# Side-chain changes in a minibinder against an SRPBCC family protein

The target is an SRPBCC family protein from Gammaproteobacteria.

Target sequence: MPSKQPTTERSRRHFEREQRIRAAPAAVFPLLCPVREYDWIPEWECRLVYTKSGIAESGCIFQTDREADDGIDTWVISRHEPNRAIAFVRVNKLRVMLYEIELEPLGEDASRLTWRQTVTALDERGDRHVDALREEDFAQTVAKLEALLNDYLG

Starting binder sequence: MSKEELLDEIYKEIMNEFKKIFKSLHALQPFLSGEEFLKVFEIIKSLSKAREKLMKIYEEVRKRLSQ

Structure prediction before any mutation:
């Protein structure tokens, strides 16, 4: 295959999916935290690198080493807006992911969560990784997390 | 109640107790410094791993009973 020459040189993908969670944003938002994810995500494992409060906060840094992620990811919480939004920069050797979750109330007892990922490769190996990402895999992941959140909150 | 139904009910109750313990441990957070709460976090991690082991046992037993 000829060399890939995008305008910025690297593969890039965007994914977005919504969830309906059967709890108000104030009940859901605290669960979007590397410490709290031990409560509701089976097999969740992380290493906290920095947090002043002991929980999620702007500038919090943690690491994960999940087999599907092709090595160690370092996560930085880049935005932390209680009950409204949390965003992460998630990076490994292959790619950088901008990961954002926004919450909207749906009446008094439910929330719409919008999960967004923008994934950009860092080199030629990253290009192969990012090019292999599929929208249906993201959709399945978000649906699994939706079920886990609803089960936990239920 | 069948054996399967009884097992499922026991499992469900145990999972509920884990939920309650996690909620209680996190309720300590406002009373602790970040450093102190990181010690509680080690307990949370241990409980999460114990729960994961039980989930795997339940899945195996349930699979066997359905054969």
């Amino acid at each position: 295959m000829p060399s890939k020459q995008p305008t910025t040189e690297r593969s890039r993908r965007h994914f977005e999916r919504e969830q309906r969670i059967r709890a108000a944003p104030a009940a859901v938002f605290p669960l979007l935290c590397p410490v709290r994810e031990y409560d509701w995500i089976p097999e969740w494992e992380c290493r906290l690198v920095y947090t002043k409060s002991g929980i999620a906060e702007s500038g919090c840094i943690f690491q994960t080493d999940r087999e599907a992620d092709d090595g160690i990811d370092t996560w930085v919480i880049s935005r932390h807006e209680p009950n409204r939004a949390i965003a992460f920069v998630r990076v490994n050797k292959l790619r950088v992911m901008l990961y954002e979750i926004e919450l909207e109330p749906l009446g008094e007892d439910a929330s719409r969560l919008t999960w967004r990922q923008t994934v950009t490769a860092l080199d030629e190996r990253g290009d192969r990784h990012v090019d292999a990402l599929r929208e249906e895999d993201f959709a399945q992941t978000v649906a699994k997390l939706e079920a886990l959140l609803n089960d936990y909150l239920g | 109640m069948s054996k399967e139904e009884l097992l499922d009910e026991i499992y469900k109750e145990i999972m509920n107790e884990f939920k309650k313990i996690f909620k209680s441990l996190h309720a300590l957070q406002p009373f602790l410094s970040g450093e102190e709460f990181l010690k509680v976090f080690e307990i949370i991690k241990s409980l999460s791993k114990a729960r994961e082991k039980l989930m795997k046992i339940y899945e195996e037993v349930r699979k066997r009973l359905s054969q």

Every structure and outcome here is a computed prediction, and none rests on a binding measurement.

## K19->N

Binder K19, in helix 1, packs against target Y152 and hydrogen-bonds to the backbone of D151 and Y152. What happens with a shorter, neutral asparagine?

Predicted binding is about the same. N19 keeps the packing but loses the hydrogen bonds, which suggests they contribute little. The starting design remains the parent sequence, the best so far and the basis for the next variant.

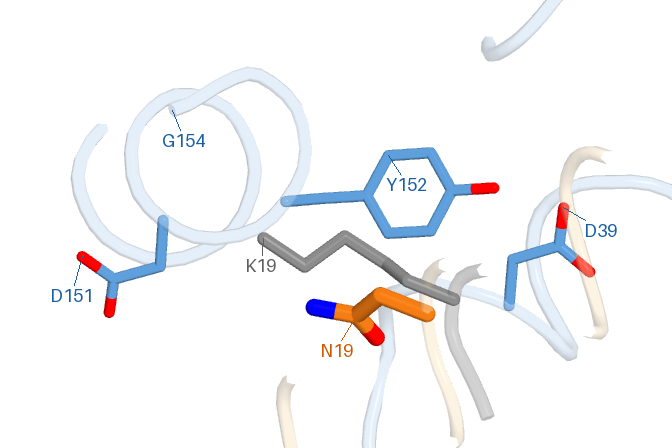
K19->N near target D151 and Y152, with the old side chain in gray, the new one in orange and target residues in blue. Only one of the repeated predictions is pictured each time, with dashes for its possible hydrogen bonds; the description keeps to bonds found in a majority of the models.

## K45->D

Binder K45, in helix 2, lies against target Y38. How does reversing its charge play out?

The result is a predicted loss. D45 still touches Y38 and hydrogen-bonds to it, but sits near the target's negative E45, and repulsion is a likely cost. Despite some new packing, binder K19, H26 and S48 each lose hydrogen bonding to the target.

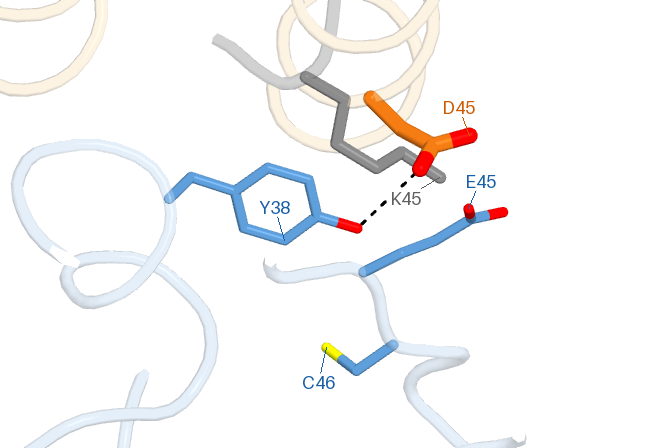
K45->D with target Y38, E45 and C46.

## R51->Y

From helix 2, binder R51 hydrogen-bonds to the backbone of target Y38 and D39 and packs against D39. What does tyrosine do in its place?

This variant is a poorer predicted binder. Y51 rests on target P42 without the hydrogen bonds, and contacts with target G54 and I55 also fall away. A flexible, positive donor probably suits these backbone oxygens better than a rigid ring.

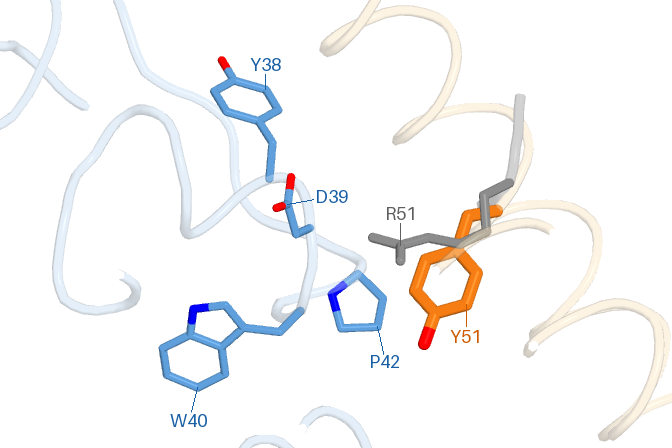
R51->Y with target Y38, D39 and P42.

## K19->I, F41->W and I44->F

Binder K19 meets target D151 and Y152. In helix 2, F41 nestles against target V35, Y38 and L48, while I44 grazes V35, Y38 and D39. How does the binder fare with isoleucine at 19 and more bulk at 41 and 44?

Predicted binding is far weaker, and no reliable bound arrangement emerges. The larger rings may crowd each other, but the three changes cannot be judged separately.

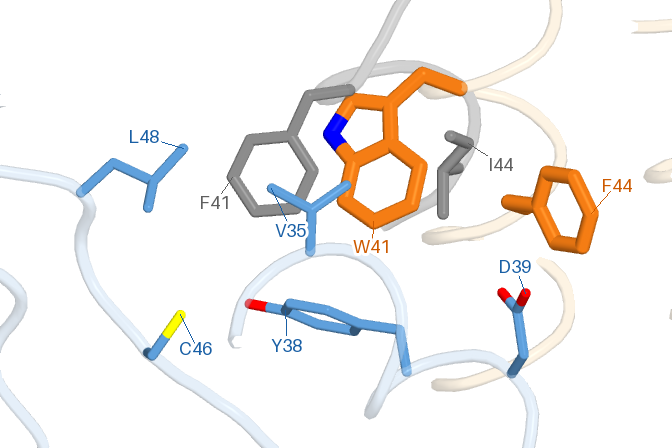
F41->W and I44->F near target V35, Y38 and L48.

## F37->L, K45->S and K49->E

In helix 2, F37 covers target G54 and I55, K45 touches target Y38, and K49 forms a salt bridge with target E45. What follows from shrinking the first two and reversing the third's charge?

A large predicted loss follows, with the binder's placement left uncertain. Reduced packing and a new negative charge near target E45 are both plausible causes.

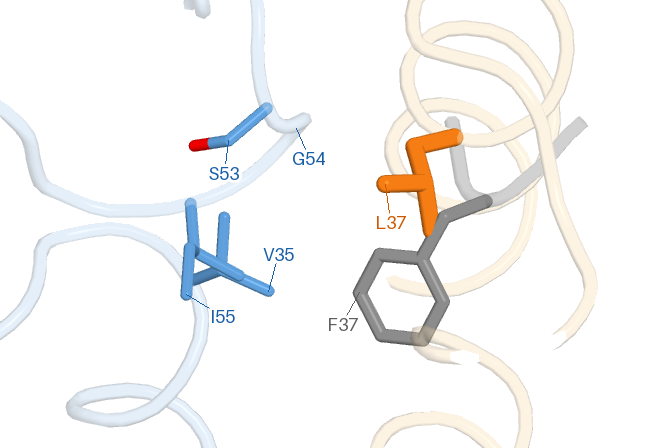
F37->L near target G54 and I55.

## K45->W

Binder K45 rests its slender chain on target Y38. How does a broad tryptophan ring compare?

It is predicted to diminish binding sharply, and the model cannot place the binder with confidence. Together with the aspartate result, this suggests that lysine's flexibility and positive charge suit the space near target Y38 and E45.

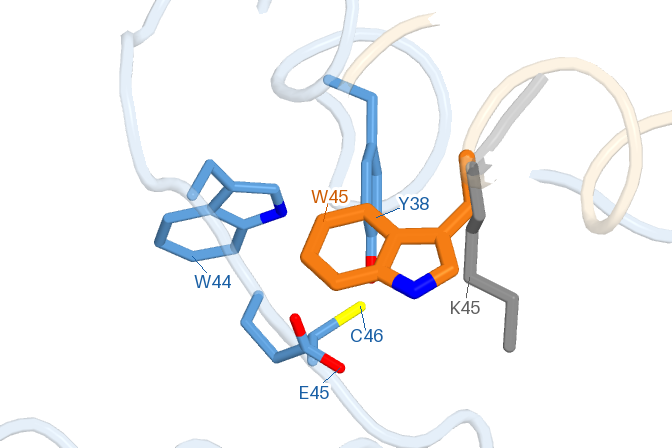
K45->W laid onto the earlier design's pose, beside target Y38 and E45.

## F22->N, F41->Y and I44->M

Binder F22, in helix 1, leans on target D39. F41 contacts target V35, Y38 and L48, and I44 lightly brushes the same region. What comes of making both phenylalanine sites more polar and putting methionine at 44?

The variant is a much poorer predicted binder, with no dependable pose. Burying polar groups in place of hydrophobic surface could be costly, though no single change is isolated.

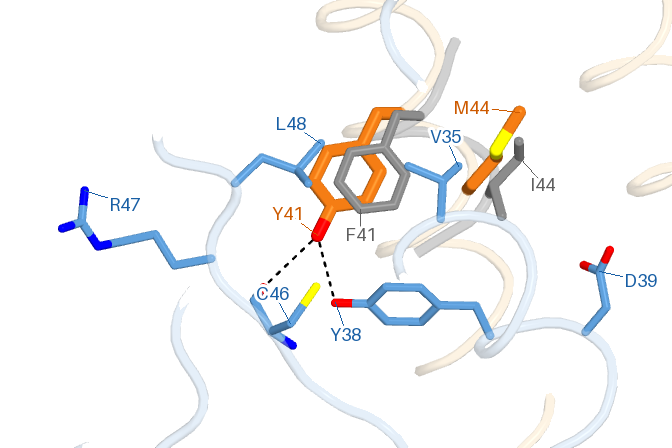
F41->Y and I44->M near target V35, Y38 and L48.

## L38->I

Binder L38, in helix 2, sits against G54 in a target loop. Does moving its branch point, as isoleucine does, matter?

Predicted binding hardly moves, and the parent sequence stays. I38 only skims target G54, so close packing from this position seems dispensable.

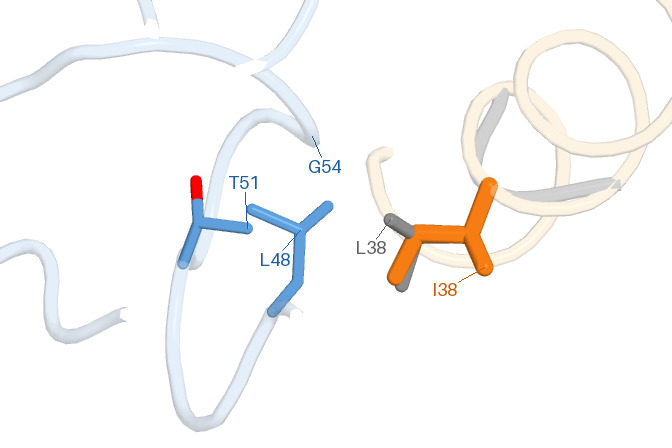
L38->I near target L48, T51 and G54.

## Q29->N, A50->E and R51->K

Binder Q29, in helix 1, touches target I55. A50, in helix 2, has no lasting target contact, and R51 bonds to the backbone of target Y38 and D39. What is their combined replacement worth?

It brings a predicted gain, and this variant becomes the parent sequence. N29 hydrogen-bonds to the backbone of target S53, K51 keeps the bond to the D39 backbone, and E50 makes no steady contact. Binder F37 trades target I55 for L48, and binder L38 leaves G54. The new bond to the loop may help, but the credit belongs to the set.

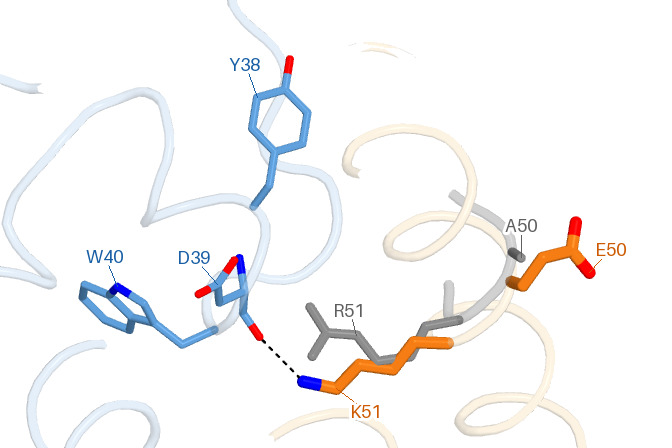
R51->K and A50->E near target Y38, D39 and W40.

## K19->N with N29, E50 and K51 in place

In this parent sequence, binder K19 packs against target Y152 and hydrogen-bonds to its backbone. How does asparagine fare in this setting?

Here predicted binding is stronger, and N19 is carried forward. It keeps only the packing, while binder K23 now also reaches Y152. That added contact may contribute, though the contacts do not fully explain the difference. A change that is neutral in one sequence can count in another.

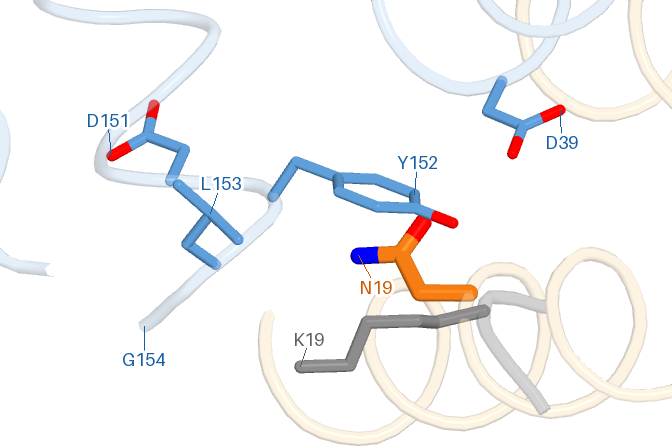
K19->N near target D39, D151 and Y152.

## F41->I

Binder F41 fits against target V35, Y38 and L48. What happens if the side chain stays hydrophobic but loses its ring?

The predicted loss is large. The binder adopts a different pose, in which I41 just grazes target D151. Hydrophobicity alone appears insufficient to hold the original site.

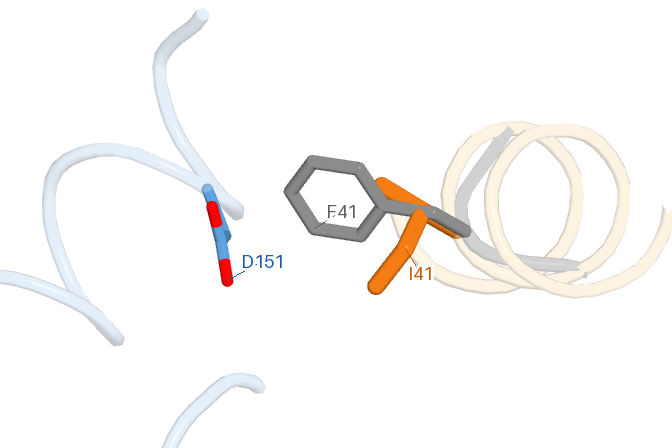
F41->I near target D151, with the old binder laid onto the new pose.

## F41->Y

Tyrosine keeps the ring that binder F41 sets against target V35, Y38 and L48, and adds a hydroxyl. How much does that matter?

Predicted binding is much weaker. The binder again shifts, with Y41 packing against target D151 and Y152 and bonding to the Y152 backbone. The original site probably demands phenylalanine's shape and has no room or partner for a hydroxyl.

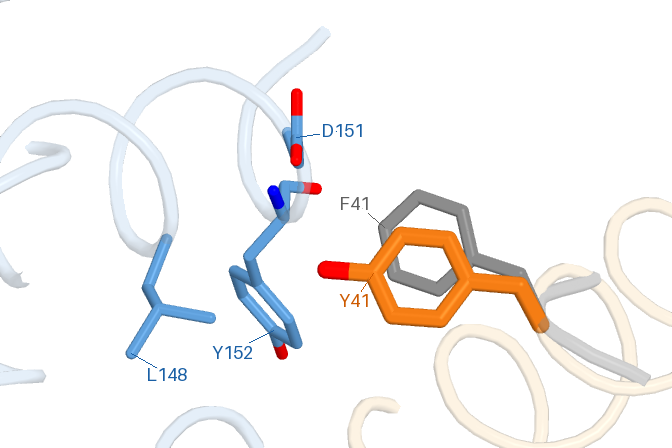
F41->Y near target D151 and Y152, with the old binder laid onto the new pose.

## K23->E

Binder K23, in helix 1, touches target Y152. What does a negative charge do here?

The change is predicted to boost binding and joins the parent sequence. E23 keeps the packing, hydrogen-bonds to Y152 and forms a salt bridge with target R36. The likely reason is that a carboxylate complements an arginine that lysine would repel.

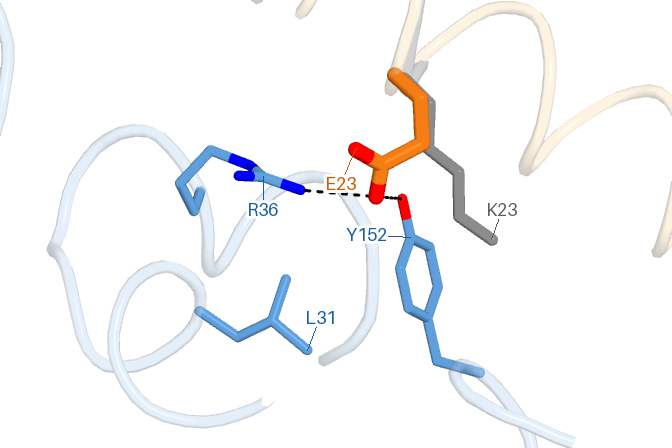
K23->E with target L31, R36 and Y152.

## F22->M, H26->Q and N29->S

Along helix 1, F22 contacts target D39, and N29 bonds to the target S53 backbone. H26 packs against target V35, R36 and D39, hydrogen-bonding to the latter two. What results from replacing all three?

Predicted binding weakens greatly, with no well-defined complex. Losing the histidine's mix of packing and hydrogen bonding is a reasonable suspect, but the other changes may share the cost.

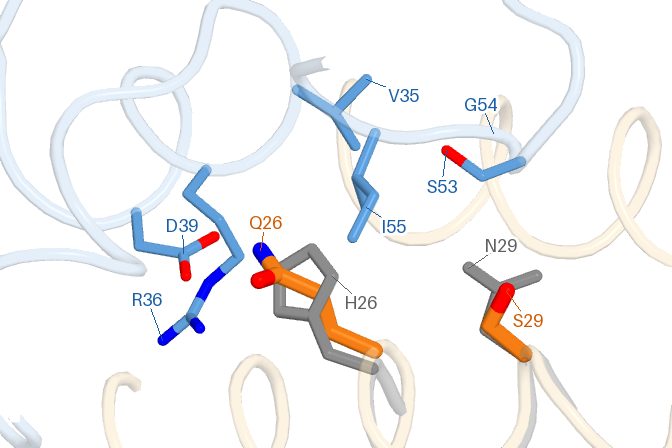
H26->Q and N29->S laid onto the earlier design's pose, near target R36, D39 and S53.

## F22->T, E23->L and K51->A

Binder F22 and K51 both meet target D39, while E23 engages target R36 and Y152. How do threonine, leucine and alanine serve instead?

They give a large predicted loss and leave the pose unresolved. Leucine cannot form the salt bridge, alanine has no side-chain donor, and threonine offers less surface, so several losses probably add up.

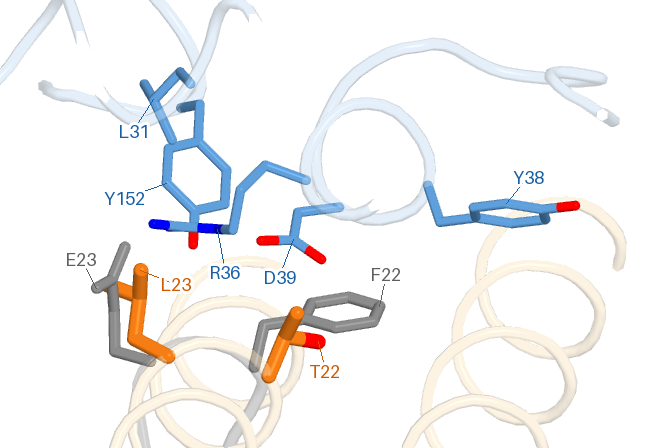
E23->L and F22->T laid onto the earlier design's pose, near target R36, D39 and Y152.

## E23->I, F37->L and F41->L

Binder E23 pairs with target R36 and Y152, F37 covers target L48 and G54, and F41 meets target V35, Y38 and L48. What if all three become aliphatic?

This is a far poorer predicted binder, and it sits differently. I23 lands on target Y38 and E45, L41 moves to target D151, and L37 has no steady partner. The shift echoes the single replacements of F41, though this variant cannot assign the cause.

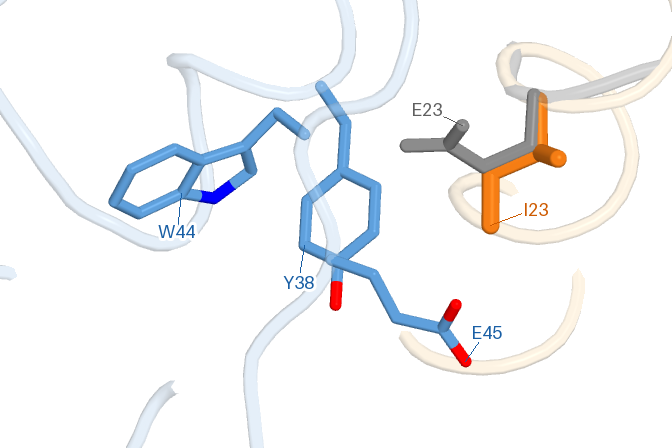
E23->I near target Y38 and E45, with the old binder laid onto the new pose.

## I21->R, E52->T and L54->V

Binder I21, in helix 1, and L54, in helix 2, make no regular target contact. Binder E52 presses against target E43, which is also negative. Where do these changes lead?

They lead to a predicted gain, and all three enter the parent sequence. T52 only brushes target P42 and E43, while R21 and V54 stay out of the interface. Relief of charge repulsion is the most visible explanation, although effects on the binder's own helices cannot be excluded.

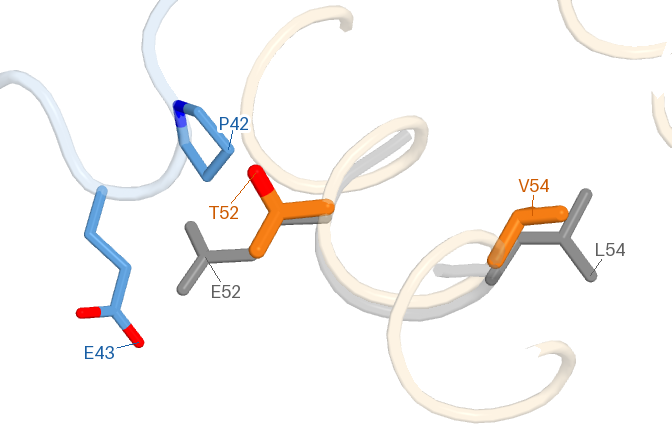
E52->T and L54->V near target P42 and E43.

## N19->W

Binder N19 rests against target Y152. What does the much larger tryptophan bring?

Predicted binding is weaker. W19 packs against both D151 and Y152, and binder K51 and T52 gain hydrogen bonds to the target backbone. The contacts do not explain this loss, a reminder that adding them is no guarantee.

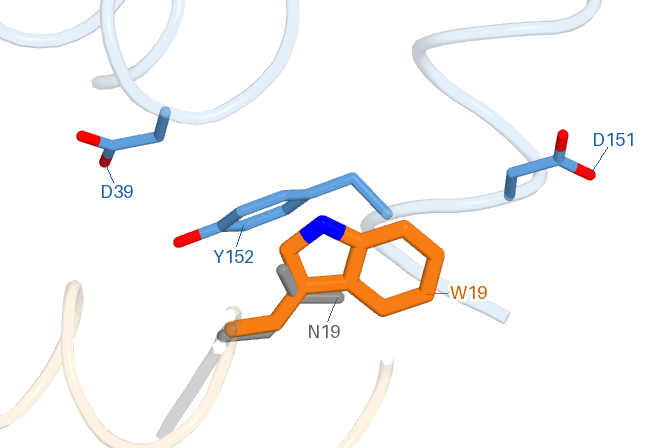
N19->W near target D39, D151 and Y152.

## N29->V, F37->L and K51->Q

Binder N29 and K51 bond to the backbone of target S53 and D39 respectively, and F37 lies on target L48 and G54. How do valine, leucine and glutamine compare?

Together they are predicted to diminish binding heavily, and no trustworthy pose is found. Removing a hydrogen-bonding group, a ring and a positive charge may loosen several parts of the interface at once.

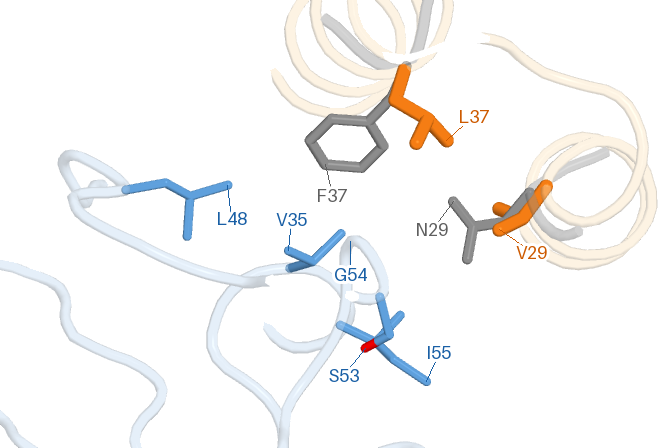
F37->L and N29->V laid onto the earlier design's pose, near target L48, S53 and G54.

## The resulting design

The best design carries K19->N, I21->R, K23->E, Q29->N, A50->E, R51->K, E52->T and L54->V. It is a far better predicted binder than the starting design, and its interface is modelled with confidence.

Final binder sequence: MSKEELLDEIYKEIMNEFNKRFESLHALNPFLSGEEFLKVFEIIKSLSKEKTKVMKIYEEVRKRLSQ

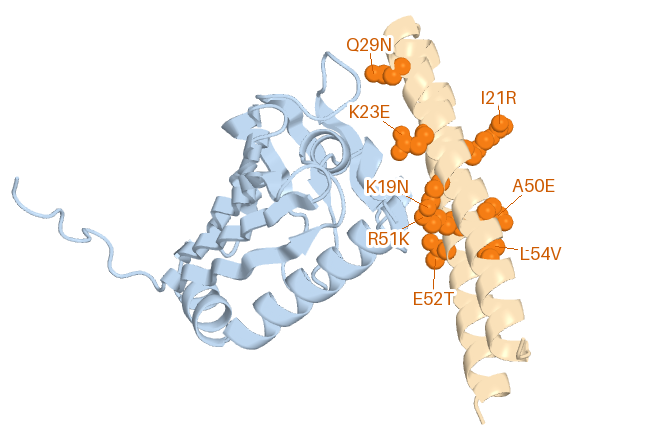
The final complex, with the target in pale blue, the binder in pale orange and side chains that differ from the start as orange spheres.

## What this target wants from a binder

The predictions favor phenylalanine at binder position 41, against target V35, Y38 and L48, where even isoleucine or tyrosine displaces the binder. Around it, they favor keeping F22, H26 and F37, though these are changed only in combinations. Binder S48 on target Y38 and M55 on target P42 persist throughout the parent sequences but are untested.

Among polar contacts, the predictions favor glutamate at binder 23 for target R36 and Y152, lysine at 45 beside target Y38, and a flexible positive donor at 51 for the target D39 backbone. Asparagine suits position 19 in the later sequence, and at 29 it reaches the target S53 backbone as part of a favorable set.

Near target E43 and E45, the predictions lean toward neutral or positive partners, such as binder T52 and K56 beside E43. They argue against acidic residues facing those glutamates, tryptophan at binder 19 or 45, and tyrosine at 51.